# Designing a minibinder against phospholipase A2

Our target is phospholipase A2 from Neognathae: MKFLTLLFLLSVGAASADVSPRAMWLFRKLIKCTLPDSHPLLDFNGYGCYCGLGGSGTPVDELDRCCQVHDNCYEQAKKLDSCRFLLDNPYTKSYKYSCSNGEITCSSKNDECSAFICNCDRTAAMCFANTPYNPENKYLDKKKYCQ

We start from this 68-residue minibinder: QSLISILKRFLYTPEFRQMVRAFHNQLVAEDENEEEETEEELEDDFEELHLFMREMHERALDAIEAQQ

Co-folded model of the target and the binder:
Amino acid sequence: MKFLTLLFLLSVGAASADVSPRAMWLFRKLIKCTLPDSHPLLDFNGYGCYCGLGGSGTPVDELDRCCQVHDNCYEQAKKLDSCRFLLDNPYTKSYKYSCSNGEITCSSKNDECSAFICNCDRTAAMCFANTPYNPENKYLDKKKYCQ
Amino acid sequence: QSLISILKRFLYTPEFRQMVRAFHNQLVAEDENEEEETEEELEDDFEELHLFMREMHERALDAIEAQQ
């Protein structure tokens, strides 16, 4: 079992199409601030054309547009001279925040890059909380609907 | 695929659940913004992570199998 366990971790980690939970953990916590009853890793990964890894085509609804804006925000962060991300992945940037009464505050102690990423995540979490969720758009056939 | 089938069955074992528990403990310990969470909230977060990692790995294995 230990050999199969190690083989499993190595093979799936290298081939995964989904966003790593370690990379998403901080963003997940922001979403839990605005949507405390949600399960963000289960609810939003693989939603529409833009929620989760990658994105293409026309967003299928308003929630998918929230994710498109978030994806674009991360692409903007990559263009900032002050930002360098591990494996070119903005999800890996740590930042400081607080949550009070369902409201996210990005700390003034964040450096420029952390502040930018925190604002990307905060905006998306607020967007998710104000937008209807459409279960039929979960795990959409992207080849068919995201052209 | 015999190997892919073995790996998929592993996702439903107590051993896999224990691996996810260890990973969740690391995430909690590493969180610089750690808020005080109730034991119930921590367990709910773990169950979400467990289901997600199982789903994620199963989808990756399905994709590999479909290429063969």

Every structure and outcome here comes from computational prediction of the interface, and none has been measured.

## The binder's loop and flanking helices

Our first candidate makes the binder mutations L11M and E32L, and it is predicted to be deleterious relative to the starting design, our current lead. In helix 1, L11 rests against target F8, while methionine finds no lasting partner. In the loop, leucine lies along target S94, Y95 and K96 but cannot replace the salt bridge from E32 to that lysine. Either loss could contribute.

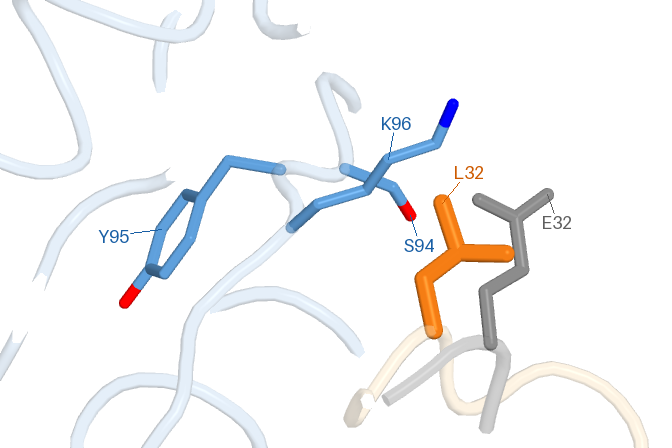
E32L beside target S94, Y95 and K96, with the old side chain in gray, the new one in orange and target residues in blue. Each close-up shows one of several predicted models, with close polar atoms joined by dashes; a bond that most other predictions lack is treated as absent in the text.

Next come F10L, Q26M and N33G, together predicted to be deleterious. Position 10 lets go of target M1 and T5, and position 26 loses its hydrogen bond to target R22. Binder N33 hydrogen bonds to the backbone of target Y95 and Y97, whereas glycine only grazes Y97. Glycine may also loosen the loop, though we cannot separate these effects.

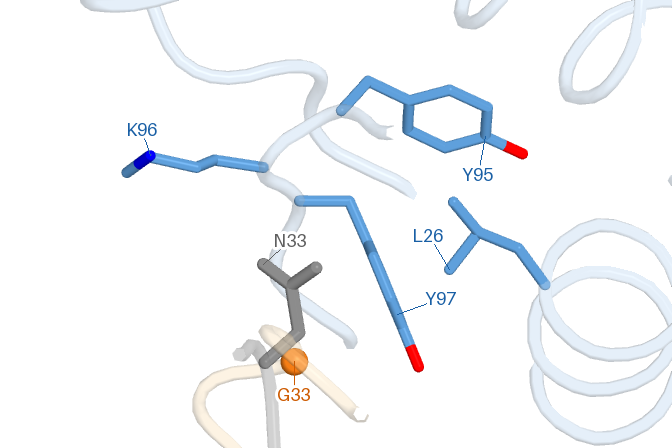
N33G with target L26, Y95, K96 and Y97.

In helix 3, combining F52Y, E55V and H57L is predicted to be deleterious. Tyrosine keeps the ring's contacts with target P21, L41 and N45 and adds L42. Valine, however, cannot hydrogen bond to target Y139 as E55 does, and position 57 trades target F8 and V12 for faint contact with L9 and G13. The added contact apparently does not offset the other changes.

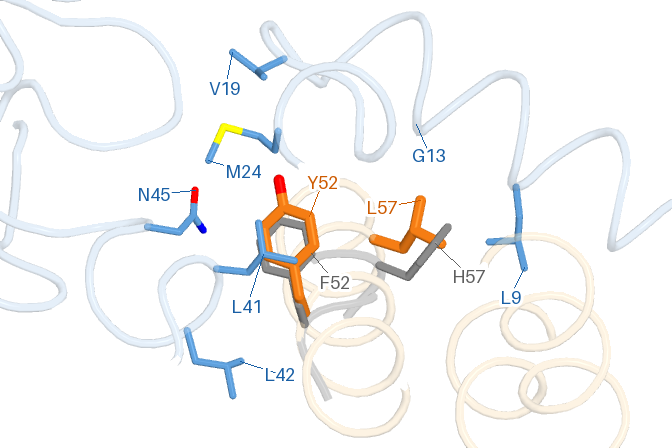
F52Y and H57L among target residues including L9, G13, L41, L42 and N45.

For L11I, F16M and L27I, the prediction is neutral, so the current lead stays. Positions 11 and 16 both leave target F8, while isoleucine at 27 sits against target R22 and W25 much as leucine does. Binder D45 also picks up target W25. This suggests that those particular contacts with F8 are dispensable.

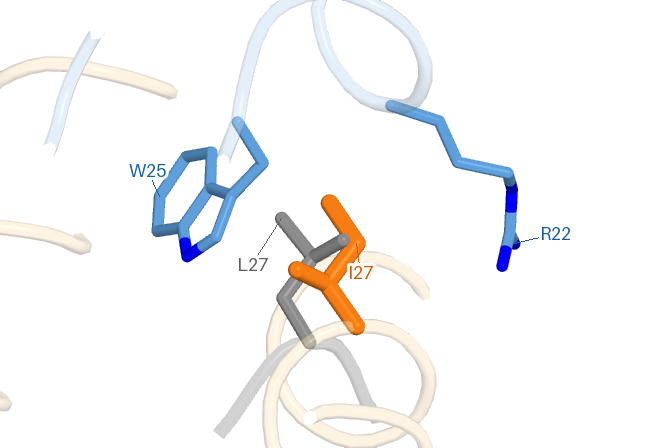
L27I next to target R22 and W25.

## Helix 3 and the surface around target R28 and L41

Now take E35D, E48K and H57Y, a candidate predicted to be strongly deleterious. Binder E48 forms a salt bridge with target R28, hydrogen bonds to the backbone of L41, and nestles against H39 and L42. Lysine keeps only H39 and L42, and its positive charge probably suits the nearby arginine poorly. Binder Q26 and N33 lose hydrogen bonding too. A new salt bridge from D35 to target K29 does not rescue the design, nor does Y57 moving onto target L10.

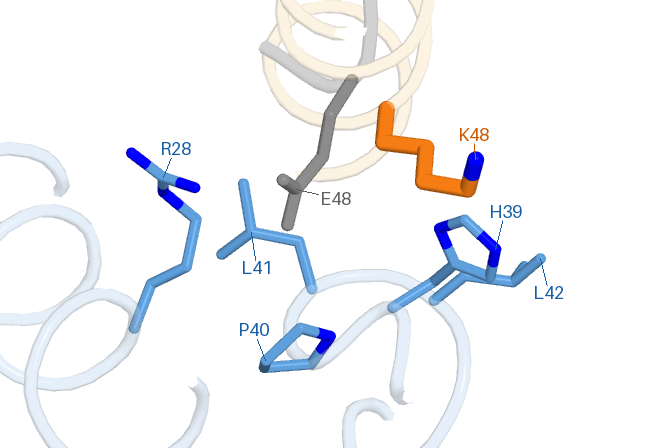
E48K with target R28, H39, P40, L41 and L42.

Pairing E48T with I64F is predicted to be strongly deleterious. Short, uncharged threonine touches target L41 but makes neither the salt bridge nor the backbone hydrogen bond. Position 64 loses target A15, and binder Q26 again loses its bond to target R22. Neither candidate isolates position 48, but together they suggest that glutamate's reach and charge matter here.

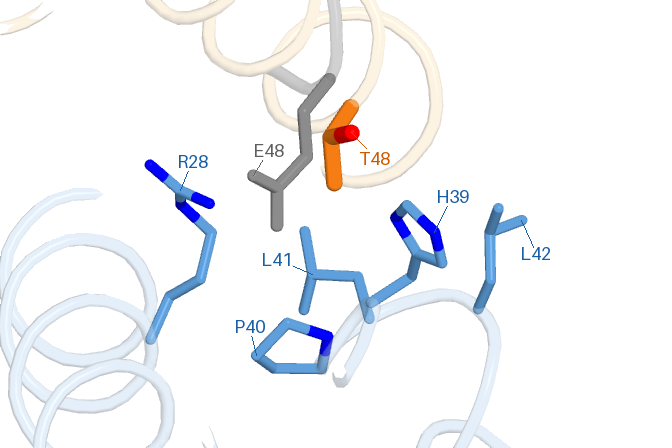
E48T with target R28 and the stretch from H39 to L42.

With N33Y and D45E, the predicted effect is neutral. Tyrosine stays against target Y97 but gives up the asparagine's hydrogen bonds. The longer acid at 45 preserves the salt bridge to target R28, adds one to K29 and reaches W25. These gains may balance the losses in the loop and others around target P21 and R22. We keep the current lead.

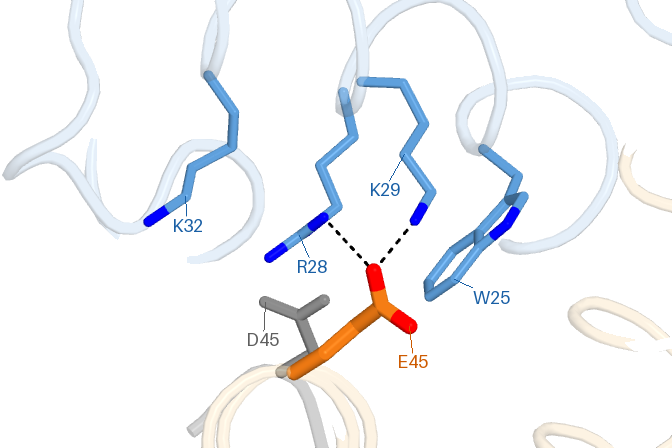
D45E near target W25, R28, K29 and K32.

The candidate carrying E35F, L49V and F52L is predicted to be strongly deleterious. In the current lead, E35 only skims target Y97 and C99, while L49 and F52 between them cover target P21, W25, L41 and N45. The mutated binder cannot be placed reliably, so we have no new contacts to read. Smaller side chains at 49 and 52 may leave this largely hydrophobic patch underfilled.

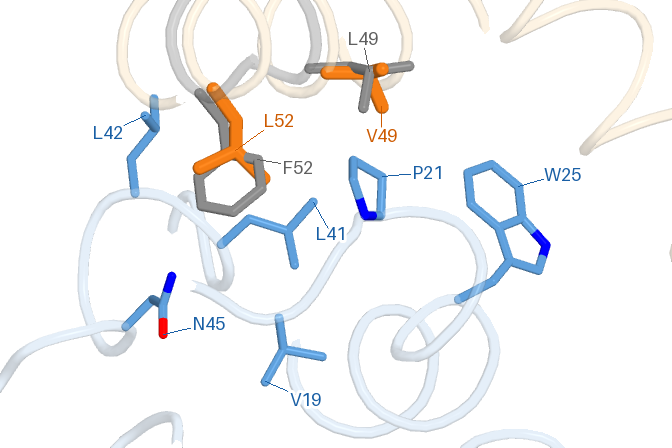
F52L and L49V with target V19, P21, W25, L41, L42 and N45.

What about D45I with H57Y? The pair is predicted to be strongly deleterious. Binder D45 normally pairs with target R28, and H57 lies against target F8 and V12. Isoleucine cannot form a salt bridge, which offers a plausible cause, but the modelled complex is too uncertain to show what either new side chain does.

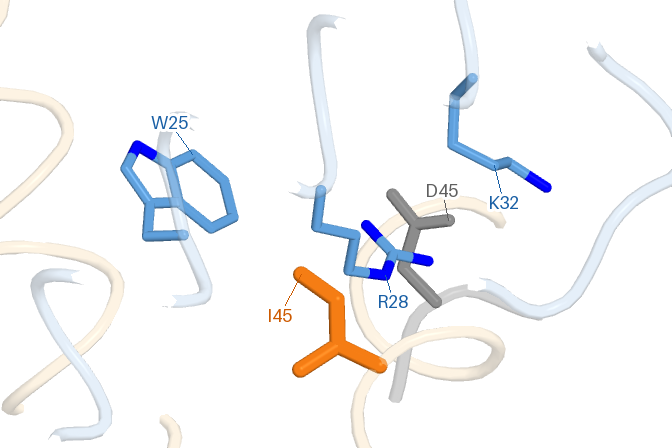
D45I alongside target W25, R28 and K32.

We then try D45Q with L61Y, and the prediction is strongly deleterious. Again, no dependable binding arrangement emerges. Glutamine is polar but lacks the charge that D45 offers target R28, while L61 has only marginal contact with target F8 to begin with. Since glutamate is tolerated at 45, negative charge looks important there, although the accompanying mutations could share the blame.

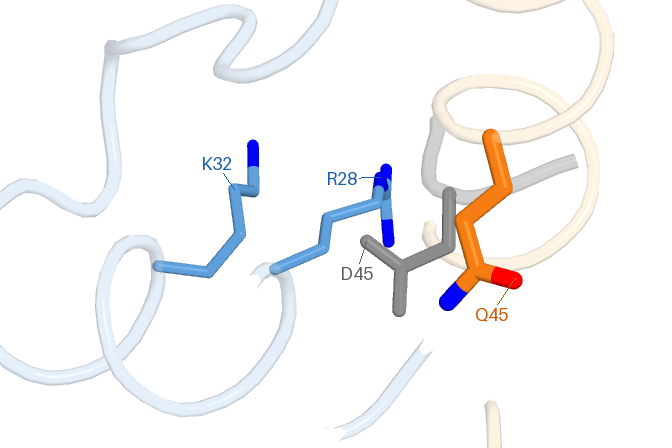
D45Q alongside target R28 and K32.

## The loop and the target's N-terminal helix

The combination of M19S, E34P and E37Q is predicted to be beneficial. None of the new residues holds a consistent contact, and the old links from M19 to target T5 and from E37 to target K29 disappear. The gains lie elsewhere: binder D31 meets target K29, the backbone of binder N33 hydrogen bonds to that lysine, and E32 hydrogen bonds to target S94. Meanwhile, N33 loses target K96, and D44 loses its salt bridge to target K32.

Proline restricts the backbone and may settle the loop into a useful shape, but no single mutation can take the credit. All three carry forward into the new current lead.

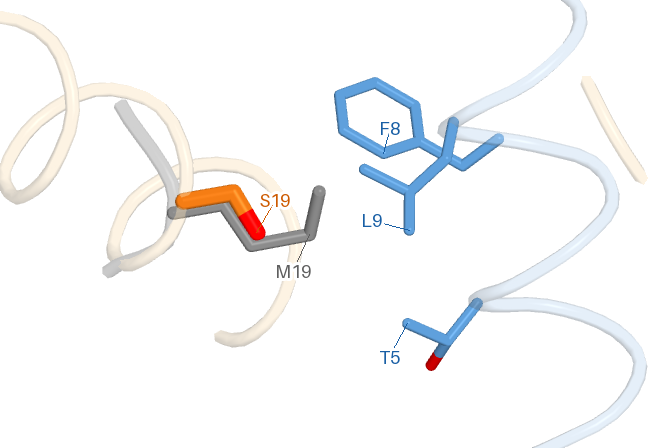
M19S with target T5, F8 and L9.

On this background, F10I plus N33D is predicted to be deleterious. Binder F10 now lies against target F8, whereas isoleucine merely brushes F3. Aspartate resembles asparagine in shape, but its side chain cannot donate a hydrogen bond, which may explain why the bonds to the backbone of target Y95 and Y97 go. Neighboring D31 and E32 also lose target K29 and S94, suggesting a wider disturbance of the loop.

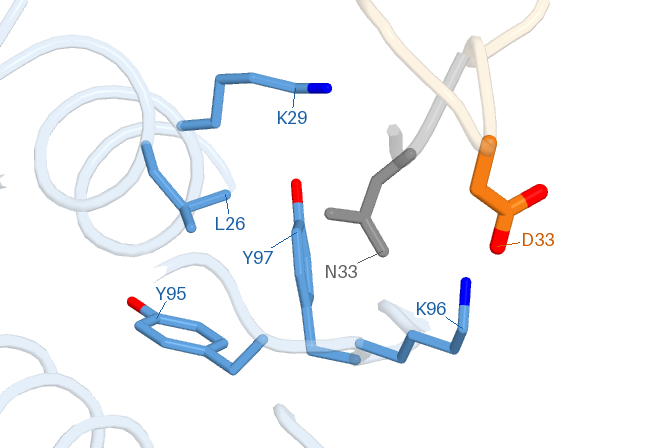
N33D among target L26, K29, Y95, K96 and Y97.

Together, F16M, F23D and H57Y are predicted to be deleterious. Position 16 loses an already faint contact with target F8. The ring of binder F23 rests on target P21 and R22, while aspartate sits by M1 and L4, nonpolar company that probably suits a charge poorly. Position 57 moves from target S11 and V12 to L4 and L7, hydrogen bonding to the L4 backbone, yet that does not save the candidate.

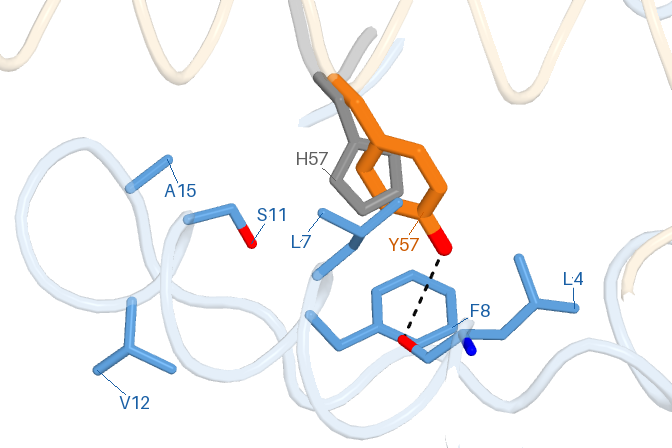
H57Y with target L4, L7, F8, S11, V12 and A15.

For E32P and H57S, we get a neutral prediction and keep the current lead. Proline gives up the hydrogen bond to target S94, and serine retains just a trace of the histidine's contact with target V12. Binder N33 regains target K96, which may compensate. Neither original side chain appears essential on this background.

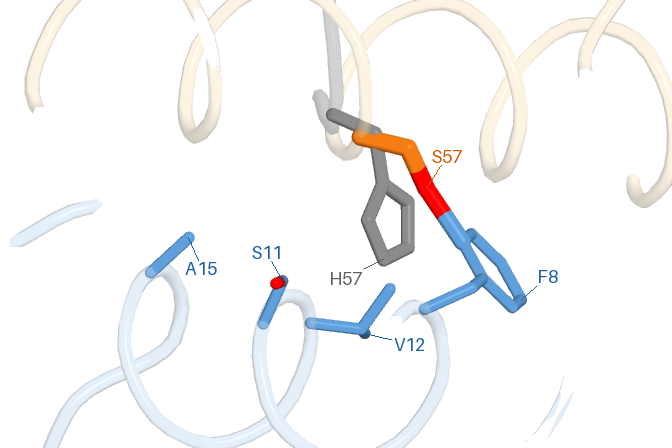
H57S beside target F8, S11, V12 and A15.

Here is E32P again, now with E55Q and M56T, and the set is predicted to be neutral. The loop makes the same exchange as before. Glutamine at 55 loses the hydrogen bond to target Y139 and only hovers near it, and position 56 drops a slight contact with target N45. The bond to Y139 therefore seems expendable here. None of these mutations is kept.

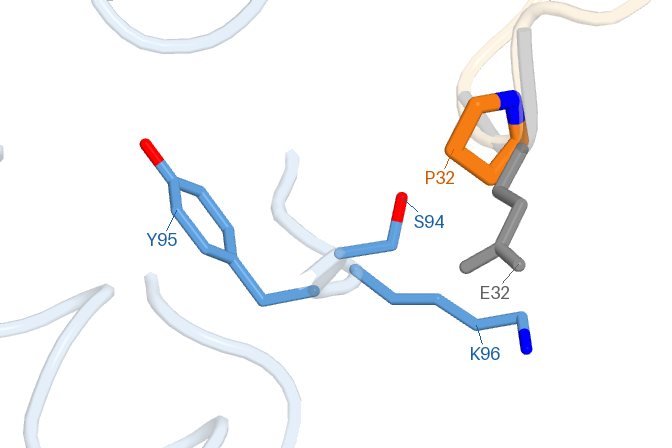
E32P beside target S94, Y95 and K96.

## The helices around target P21

A candidate with F16Y, E48S and F52Y is predicted to be deleterious. Y16 finds no regular partner, and serine at 48 touches target L41 without the glutamate's salt bridge or hydrogen bond. Tyrosine at 52 leaves target P21, L41 and N45 for M24 and L53, and hydrogen bonds to the V19 backbone.

The whole binder shifts. Its E35 now pairs with target R28, while its E32, N33 and D44 lose hydrogen bonds. This fits the idea that E48 holds the binder in register, though the tyrosine at 52 could also drive the movement.

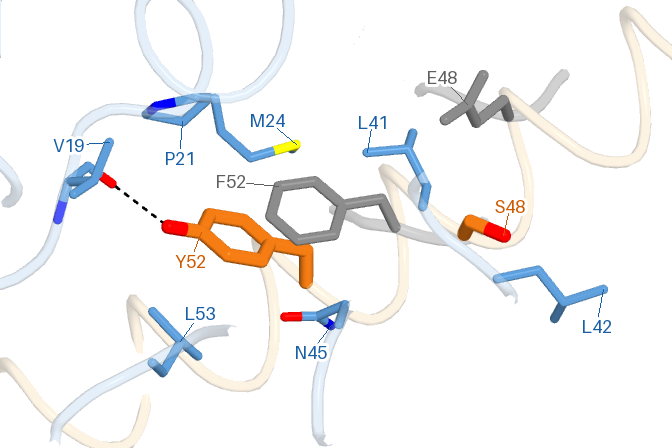
F52Y and E48S among target residues including V19, M24, L41 and L53.

Making I6V, L27M and L51S is predicted to be neutral, and the current lead stands. Position 6 has no persistent contact with either side chain. Methionine at 27 keeps target R22 and W25, as isoleucine does, so that site seems to accept several aliphatic shapes. Even the small serine at 51 still reaches target L42.

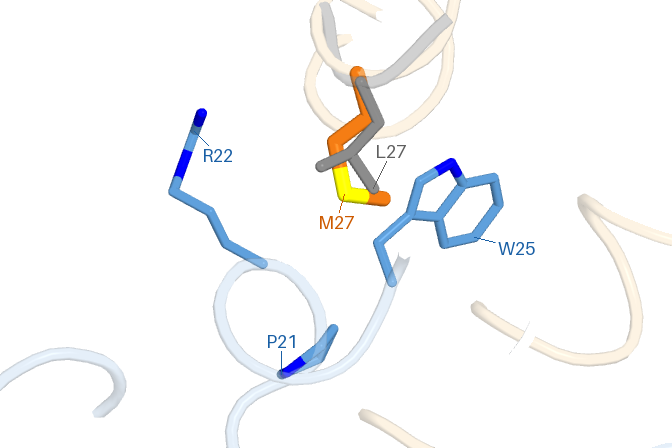
L27M with target P21, R22 and W25.

Next we pair I6R with F23L, which is predicted to be beneficial. Arginine at 6, like isoleucine, has no lasting target partner. Leucine at 23 keeps target P21 and releases R22. Elsewhere, binder E35 settles against target K29, and E48 loses its close packing with target R28 while keeping the salt bridge. These contacts do not clearly explain the gain. Both mutations enter the current lead.

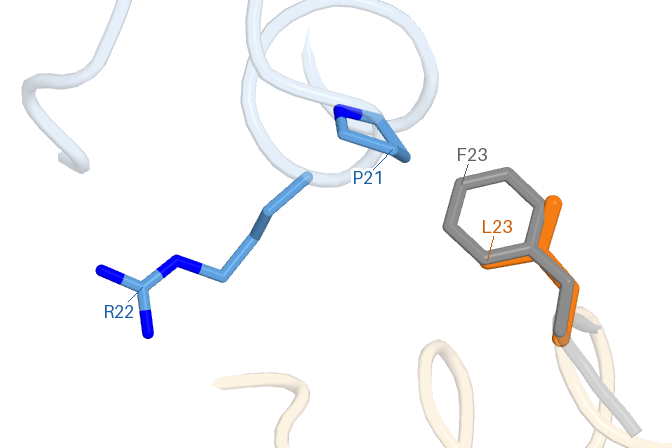
F23L next to target P21 and R22.

With L23W and H57L, the predicted outcome is neutral. Tryptophan keeps target P21 and spreads onto M1, L4 and F8, while position 57 moves from target F8 to L7 and S11. More hydrophobic contact with this end of the target brings no evident advantage, and neither mutation is kept.

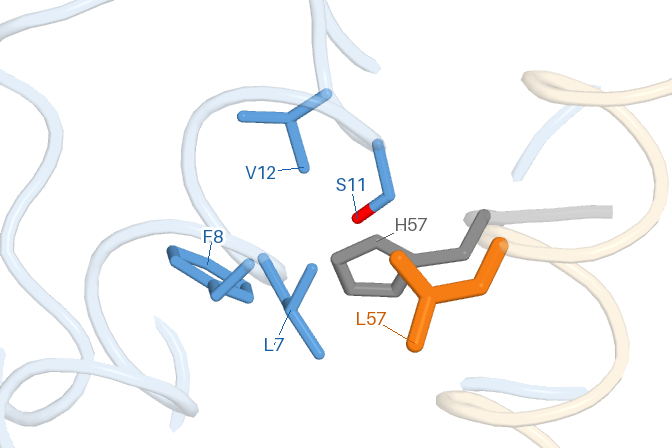
H57L with target L7, F8, S11 and V12.

## The interface as a whole

The best design overall carries I6R, M19S, F23L, E34P and E37Q. Together, these are predicted to be strongly beneficial relative to the start, and the interface is modelled with confidence.

Its sequence is: QSLISRLKRFLYTPEFRQSVRALHNQLVAEDENPEEQTEEELEDDFEELHLFMREMHERALDAIEAQQ

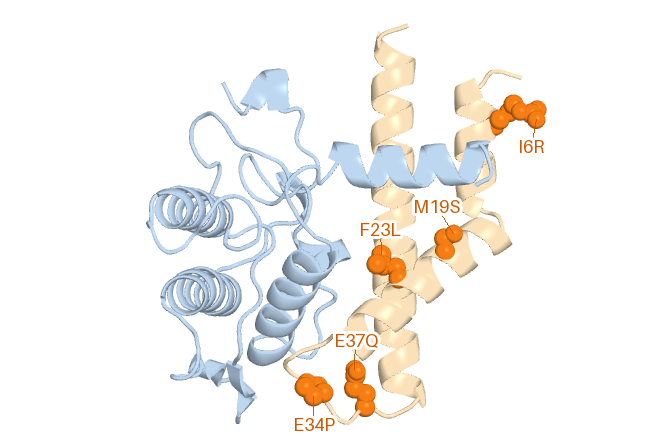
The final complex, with the target in pale blue, the binder in pale orange and side chains that differ from the start as orange spheres.

So what does this target want from a binder? Because every candidate changes several residues, our conclusions about single positions are inferences. The predictions most clearly favor acids on helix 3 facing target R28: aspartate or glutamate at 45, and glutamate at 48, which also reaches the backbone of target L41. Beside them, they favor keeping binder L49 against target W25 and binder F52 against target M24, L41 and N45. On helix 2, they favor a hydrophobic residue at 23 over target P21, and leucine, isoleucine or methionine at 27 against target R22 and W25.

In the loop, the favored arrangement has binder D31 and E35 pairing with target K29, and N33 bonding to the backbone of target Y95 and Y97. P34 and Q37 belong to a beneficial set with S19, though none contacts the target consistently. Binder positions 11, 16, 32, 51, 55, 56 and 57 each accept some substitution.

The predictions argue against removing the negative charge at binder 45 or 48, shrinking 49 and 52 together, or placing an acid at 23. Glycine or aspartate at 33, aliphatic replacements for F10, and tyrosine at 52 or 57 also appear only in deleterious candidates. Above all, the predictions favor preserving the acidic pair on helix 3 and the hydrophobic side chains beside it.